# Mutations in a minibinder against the FluMu DNA-binding protein Ner

Target, Mu-like prophage FluMu DNA-binding protein Ner: MTKQRTAKKTALKDWHRADIKAALEKAGWSLRRLAKHHGYSSPTTLTIPLMRPWPKGERIIASAIGRSPAEIWPSRYIEKYSDPIRIASEKALEQEAVCA

Starting minibinder, 83 residues: QLSEERRDEYRELFIDIFDEQGVSEKDAIEFFQEFSKEGGFPPEEASEEDIAALFERMARWFRRKGMTEYADEAEKEIRILKQ

In silico complex, binder last:
């Protein structure tokens, strides 16, 4: 479905894999060098966070870029799977903001 | 067990993983098909144990394909992850 490309409000805020790799390169890293720096032997280990949540790997990559993991993957760190009460509270606050 | 969406996600993951190692998309898809038969990653987030298990399966597959250097690298990573 092409809807993924038009889901601009949530999915587009997560960085693309290419942008993450470019930011690493600008910071003087590659996935291979960063993995080696952190004691891993394969770039595959730090490729995982680009596709699947793995908080430790996310922290390693984000720190190398100079960002927090939530800046790079907001969808993973937004409380979308959190307590239903907390989700309802967020909805109430949004509607209280009046204009939407 | 795997939904169509999660299955597509894993396929793309293995293509990207193998691409970073310089392994062909064809080999990545072959590995993915075997990985899928054996369960794969859990649906939420990966742990170091899950990653080590992935490398165990990759090492076994690389050795079967005669890709000795890739298998050796995967086995080294398993030791690192299990410390």
């Amino acid at each position: 479905m092409t809807k993924q490309r038009t889901a601009k409000k949530t999915a587009l805020k997560d960085w693309h894999r290419a942008d993450i790799k470019a930011a690493l390169e600008k910071a003087g890293w590659s996935l291979r060098r960063l993995a080696k720096h952190h004691g891993y032997s394969s770039p595959t280990t730090l490729t995982i966070p680009l596709m699947r949540p793995w908080p430790k790997g996310e922290r390693i990559i984000a720190s190398a870029i100079g960002r927090s993991p939530a800046e790079i993957w907001p969808s993973r760190y937004i409380e979308k799977y959190s307590d239903p009460i907390r989700i309802a509270s967020e909805k109430a606050l949004e509607q209280e903001a009046v204009c939407a | 067990q795997l939904s169509e969406e999660r299955r597509d996600e894993y396929r793309e993951l293995f293509i990207d993983i193998f691409d970073e190692q310089g392994v062909s998309e064809k080999d990545a898809i072959e590995f993915f098909q075997e990985f899928s038969k054996e369960g794969g990653f859990p649906p939420e987030e990966a742990s170091e144990e899950d990653i080590a298990a992935l490398f165990e399966r990759m090492a076994r597959w690389f050795r079967r394909k005669g890709m000795t250097e890739y298998a050796d690298e995967a086995e080294k990573e398993i030791r690192i992850l299990k410390q």

The site centered on target residues Y40 to K56, running from a hydroxyl-rich stretch (S41, S42, T44, T45) through nonpolar I48 and M51 to R52, P53 and W54. The binder met it with helices 1, 3 and 4 and the loop before helix 3. All structures and binding outcomes were computed, and none was measured. Each round mutated the best design so far, termed the reference.

Round 1. R6→E reversed a helix 1 charge that lay near the likewise positive target R52. Predicted binding was about the same, and the reference stayed. E6 made no lasting target contact, while binder E45 gained a salt bridge to target K80. The original repulsion probably cost little.

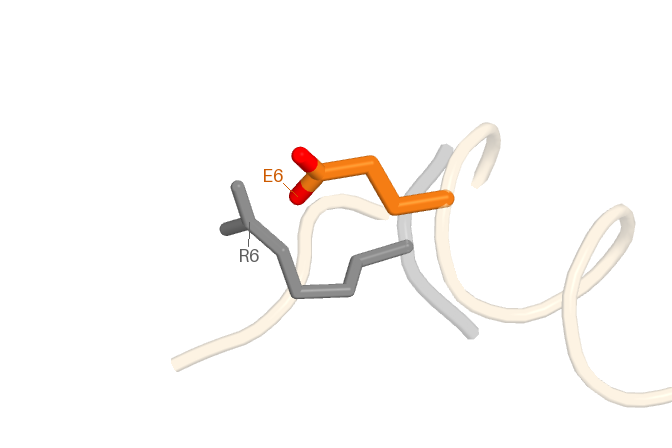
R6→E, with the old binder overlaid on the new pose and no target residue near enough to draw (in close-ups, old side chains are gray, new ones orange and target residues blue). Each close-up shows one of several predicted models, with close polar atoms joined by dashes; the text counts only contacts that most of the models share.

Round 2. E48→D shortened a helix 3 acid that rested against target W54 and paired with target K56. The modelled interface improved, and D48 was carried forward. It kept the salt bridge and now hydrogen-bonded to W54, suggesting that the shorter chain placed its carboxylate well for both partners.

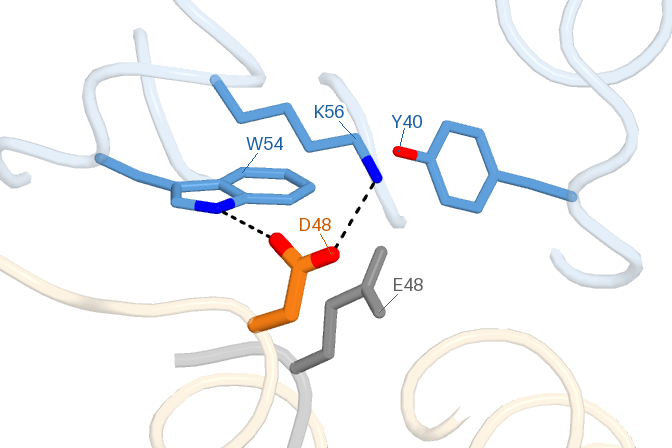
E48→D with target Y40, W54 and K56.

Round 3. K76→R replaced a helix 4 lysine lying against target S41. The calculation showed no clear preference, so lysine stayed. Arginine preserved the charge but only grazed S41, apparently adding nothing useful.

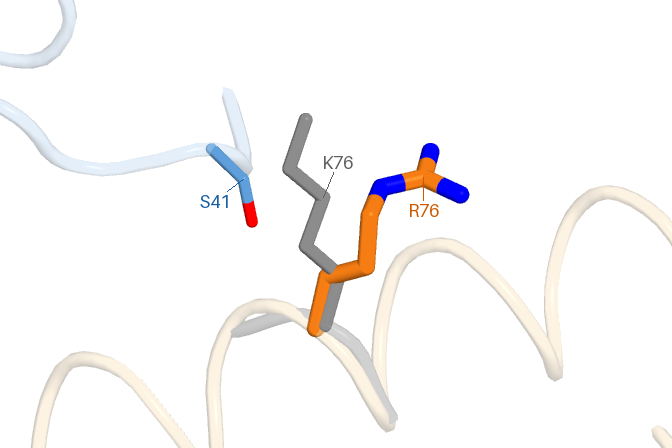
K76→R with target S41.

Round 4. L54→F enlarged a helix 3 residue that had no persistent target contact. The variant was predicted to bind worse and was dropped. F54 reached target I48, but binder E20 lost its contacts with target R32 and T44. Accommodating the ring may have shifted the binder.

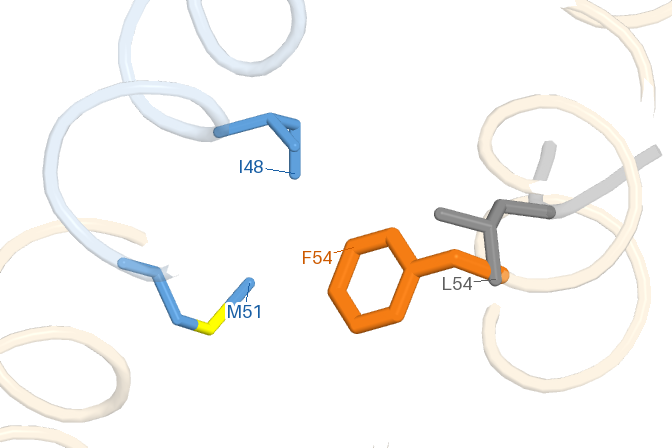
L54→F with target I48 and M51.

Round 5. L13→F altered a helix 1 leucine that touched target M51. The calculation disfavored it, and leucine was retained. F13 contacted target I48 as well as M51, while binder E20 again loosened from target R32 and T44. The extra bulk possibly disturbed the seating of helix 1.

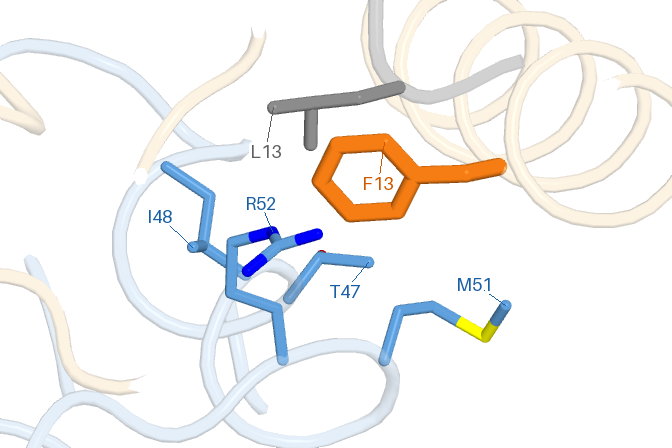
L13→F with target T47, I48, M51 and R52.

Round 6. F55→H exchanged a helix 3 ring that lay against target S42, T45 and I48. This design was predicted to bind more tightly and became the reference. H55 hydrogen-bonded to target S42 and touched T44 and T45, so a polar ring plausibly suited these hydroxyls. Binder E20 lost its R32 and T44 contacts here too, making that loss an incomplete explanation for rounds 4 and 5.

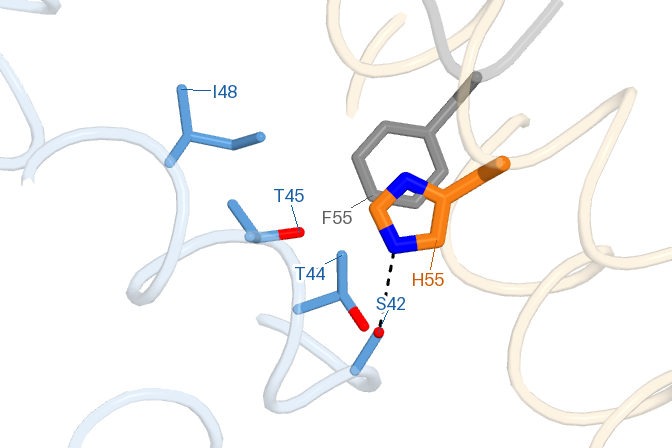
F55→H with target S42, T44, T45 and I48.

Round 7. I51→P replaced a helix 3 residue nestled against target T45, I48 and W54. The modelled interface deteriorated sharply, and the mutation was discarded. P51 kept the I48 and W54 contacts, but the binder's preceding loop lost its hold on target P53 and P55, including the backbone hydrogen bond from binder A46. Proline, which lacks an amide hydrogen, probably distorted the helix and adjoining loop.

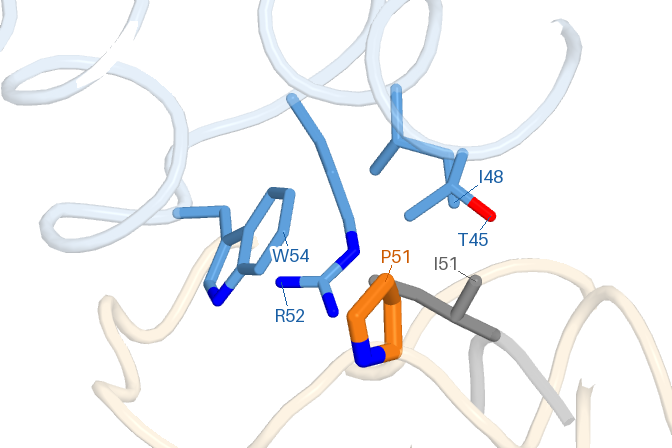
I51→P with target T45, I48, R52 and W54.

Round 8. D16→E/H55→I changed a helix 1 acid paired with target R17 and the histidine bonded to target S42. The pair was computed to be unfavorable and was not kept. E16 added a salt bridge to target K21, whereas I55 touched target T44 and T45 but lost S42. Losing the polar ring may have outweighed the new bridge, although neither mutation was tested alone.

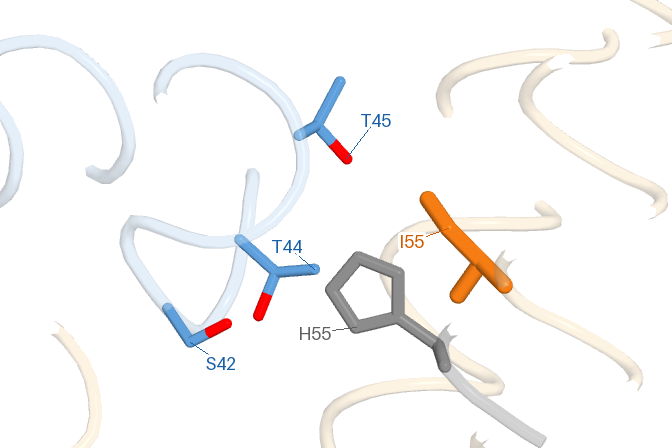
H55→I with target S42, T44 and T45.

Round 9. S47→F/L54→W enlarged a loop serine that brushed target W54 and the helix 3 leucine that now grazed target T44 and I48. The variant was predicted to bind far more weakly and was dropped. F47 remained marginal, the new tryptophan reached target I48 and M51, and binder E45 left target P53 and P55. Crowding at binder position 54 would fit round 4, but removing the serine could also have contributed.

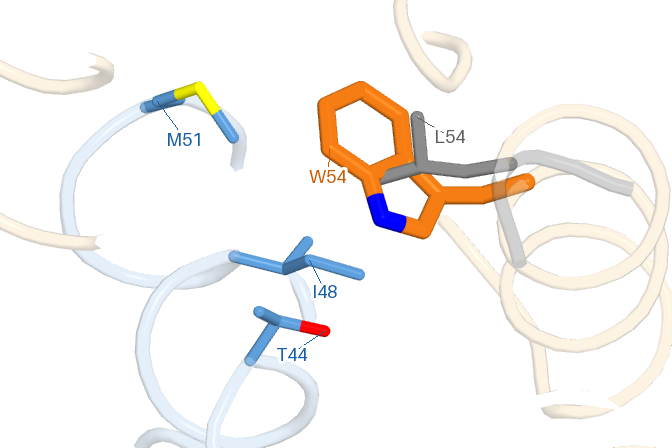
L54→W with target T44, I48 and M51.

Round 10. P42→D/A46→M changed two loop residues touching target R52; A46 also contacted target W54 and the backbone of target P53. The calculation favored the pair, and both entered the reference. D42 scarcely reached R52, while M46 kept alanine's contacts and extended to target I48. Binder E9 and E12 gained salt bridges to target R52 and R17, respectively, although binder H55 lost target S42. Fuller nonpolar packing and added negative charge were both plausible causes and could not be separated.

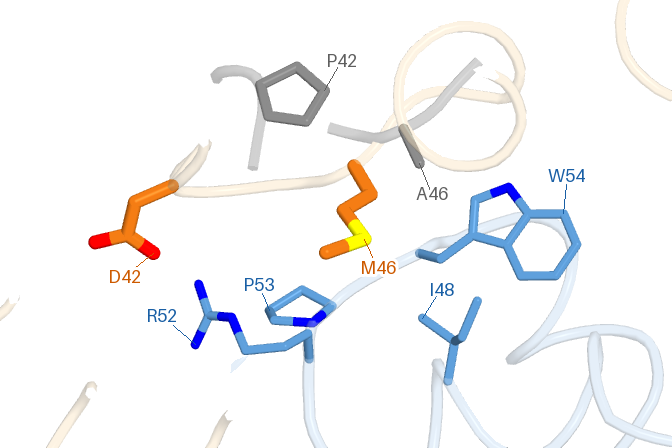
P42→D/A46→M with target I48, R52, P53 and W54.

Round 11. E77→T shortened a helix 4 glutamate that lay against target Y40 and hydrogen-bonded to target S41, T45 and the S41–S42 backbone. Predicted binding was far worse, and E77 stayed. The variant could not be placed reliably on the target. Threonine presumably lacked the reach and the carboxylate to sustain this network.

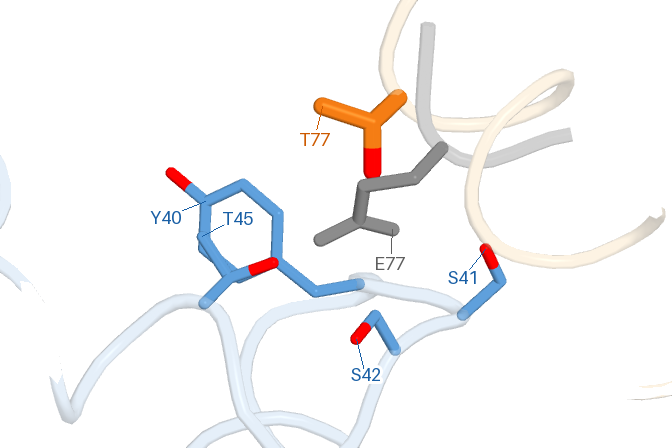
E77→T overlaid on the reference pose, with target Y40, S41, S42 and T45.

Round 12. A53→L enlarged a helix 3 residue with no stable target contact. The modelled interface was about as good as before, and alanine remained. Leucine did not engage the target either, and a new salt bridge between binder D42 and target R52 brought no evident benefit.

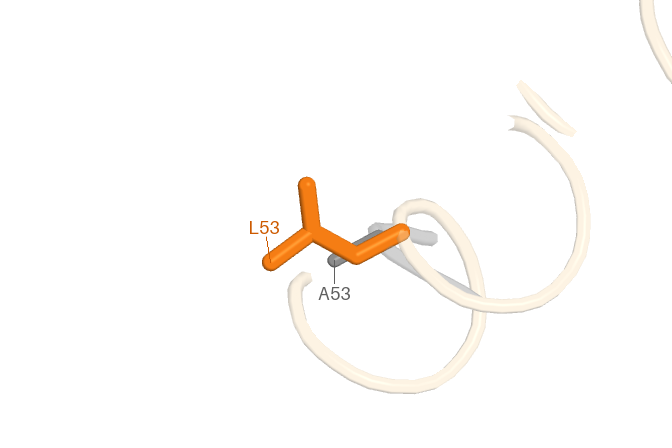
A53→L, with no target residue near enough to draw.

Round 13. S47→P replaced the loop serine just before helix 3, which lightly touched target W54. It was strongly disfavored by the calculation and discarded. P47 made no lasting contact, binder M46 lost target W54, and binder E44 lost its backbone hydrogen bond to target R52. Serine often caps a helix start, so its role may have been to shape this junction.

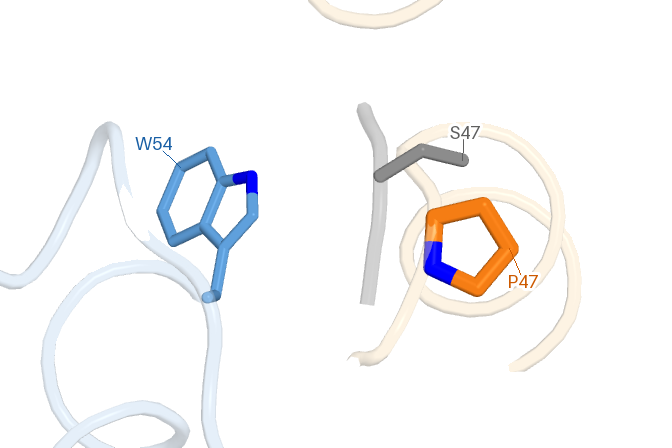
S47→P with target W54.

Round 14. I80→N put a polar group in helix 4 where isoleucine covered target Y40 and S41. The design was predicted to bind more weakly and was set aside. N80 traded that packing for a hydrogen bond to the target G39 backbone, and binder E77 lost its backbone bond to S41. Nonpolar cover of the tyrosine seemed worth more than the new bond.

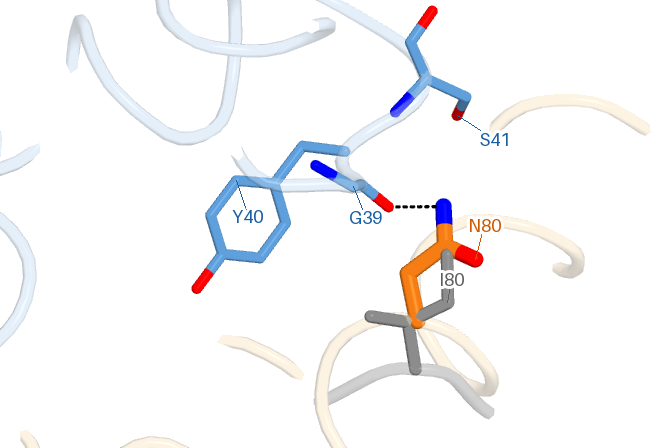
I80→N with target G39, Y40 and S41.

Round 15. K76→R was repeated on the updated reference, where the lysine still touched target S41. Predicted binding hardly changed, and the reference stood. Arginine again only skimmed S41, suggesting a peripheral position.

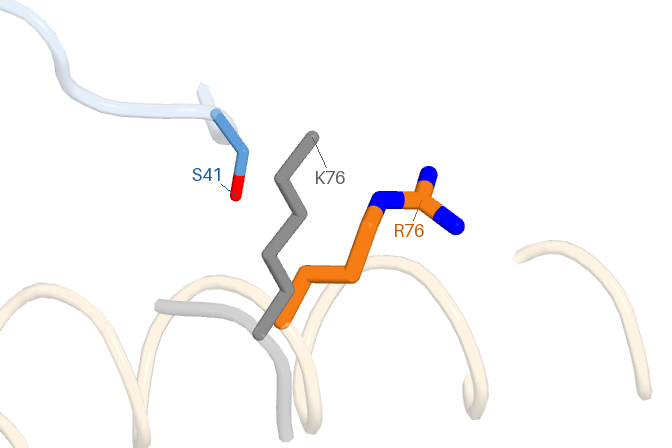
K76→R with target S41.

Round 16. Q21→M/E77→T changed a helix 1 glutamine resting on target T44 and the glutamate bonded to target S41, S42 and T45. The combination was computed to be highly unfavorable and was dropped. No dependable pose emerged. E77→T had done this alone, so methionine evidently failed to compensate, and its own effect remained unknown.

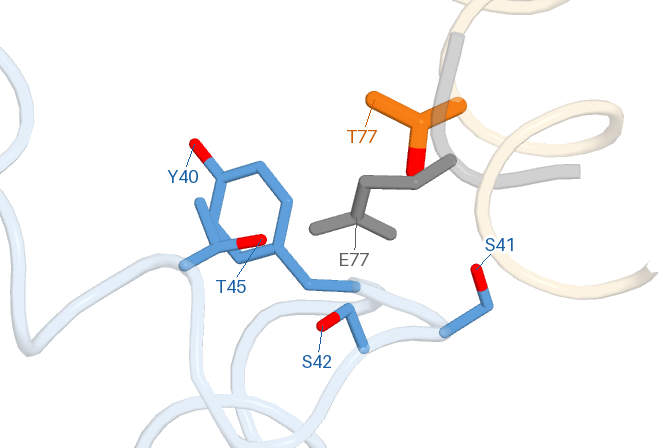
E77→T overlaid on the reference pose, with target Y40, S41, S42 and T45.

Round 17. E73→I replaced a helix 4 acid that touched target S41 and S42 and hydrogen-bonded to S41 through its backbone. The mutation was roughly neutral in the calculation and was not adopted. I73 kept that bond and the S42 contact, which probably explained the tolerance.

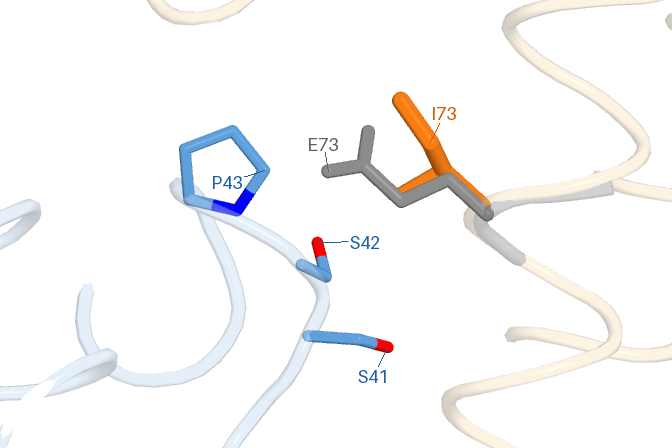
E73→I with target S41, S42 and P43.

Round 18. I17→H altered a helix 1 residue seated against target T44 and T47. The modelled interface deteriorated, and isoleucine stayed. H17 hydrogen-bonded to both threonines and touched target P43, but binder R6 and E9 lost contacts with target R52, and binder L13 left target I48. The ring may have gained its bonds by displacing helix 1.

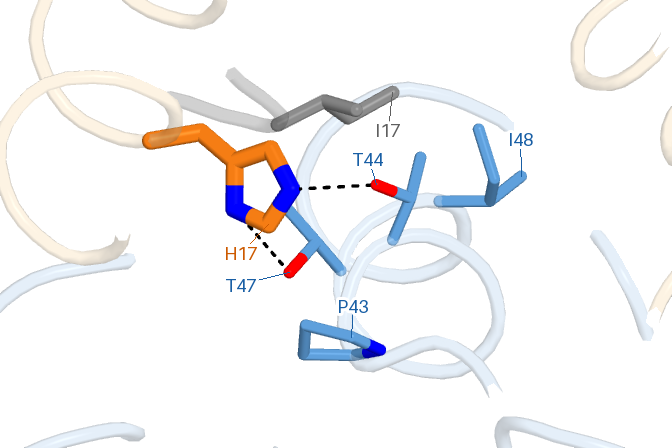
I17→H with target P43, T44, T47 and I48.

The best design carried P42→D/A46→M/E48→D/F55→H. It was predicted to bind far better than the starting design, with a confidently modelled interface.

Final sequence: QLSEERRDEYRELFIDIFDEQGVSEKDAIEFFQEFSKEGGFDPEEMSDEDIAALHERMARWFRRKGMTEYADEAEKEIRILKQ

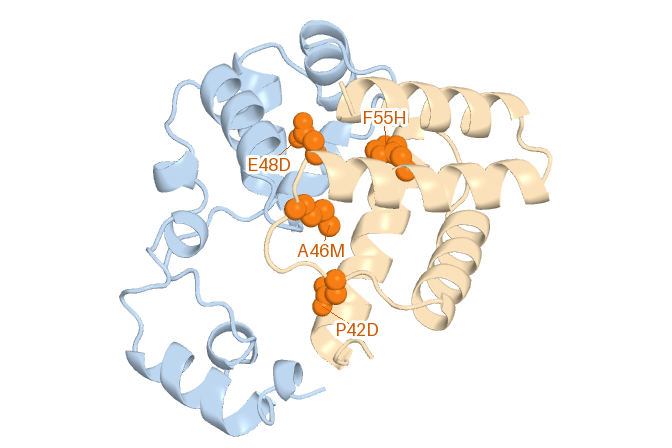
The final complex, with the target pale blue, the binder pale orange and side chains differing from the start as orange spheres.

Against target Y40 to T45, the predictions favored glutamate at binder position 77 for its hydrogen bonds and nonpolar isoleucine at 80. Histidine was preferred to phenylalanine at binder position 55, although its bond to target S42 did not persist. Around target I48 to K56, they favored a short acid at binder position 48, isoleucine at 51, and a loop with methionine at 46, tested only alongside aspartate at 42. Binder helix 1 fared best with aliphatic residues at 13 and 17, while its acids paired with target R17 and R52.

On the binder, the predictions disfavored threonine at 77, proline at 47 or 51, aromatic bulk at 13 or 54, and the polar replacements tried at 17 and 80. A new contact at the mutated residue often came with losses elsewhere and was not by itself a sign of better predicted binding.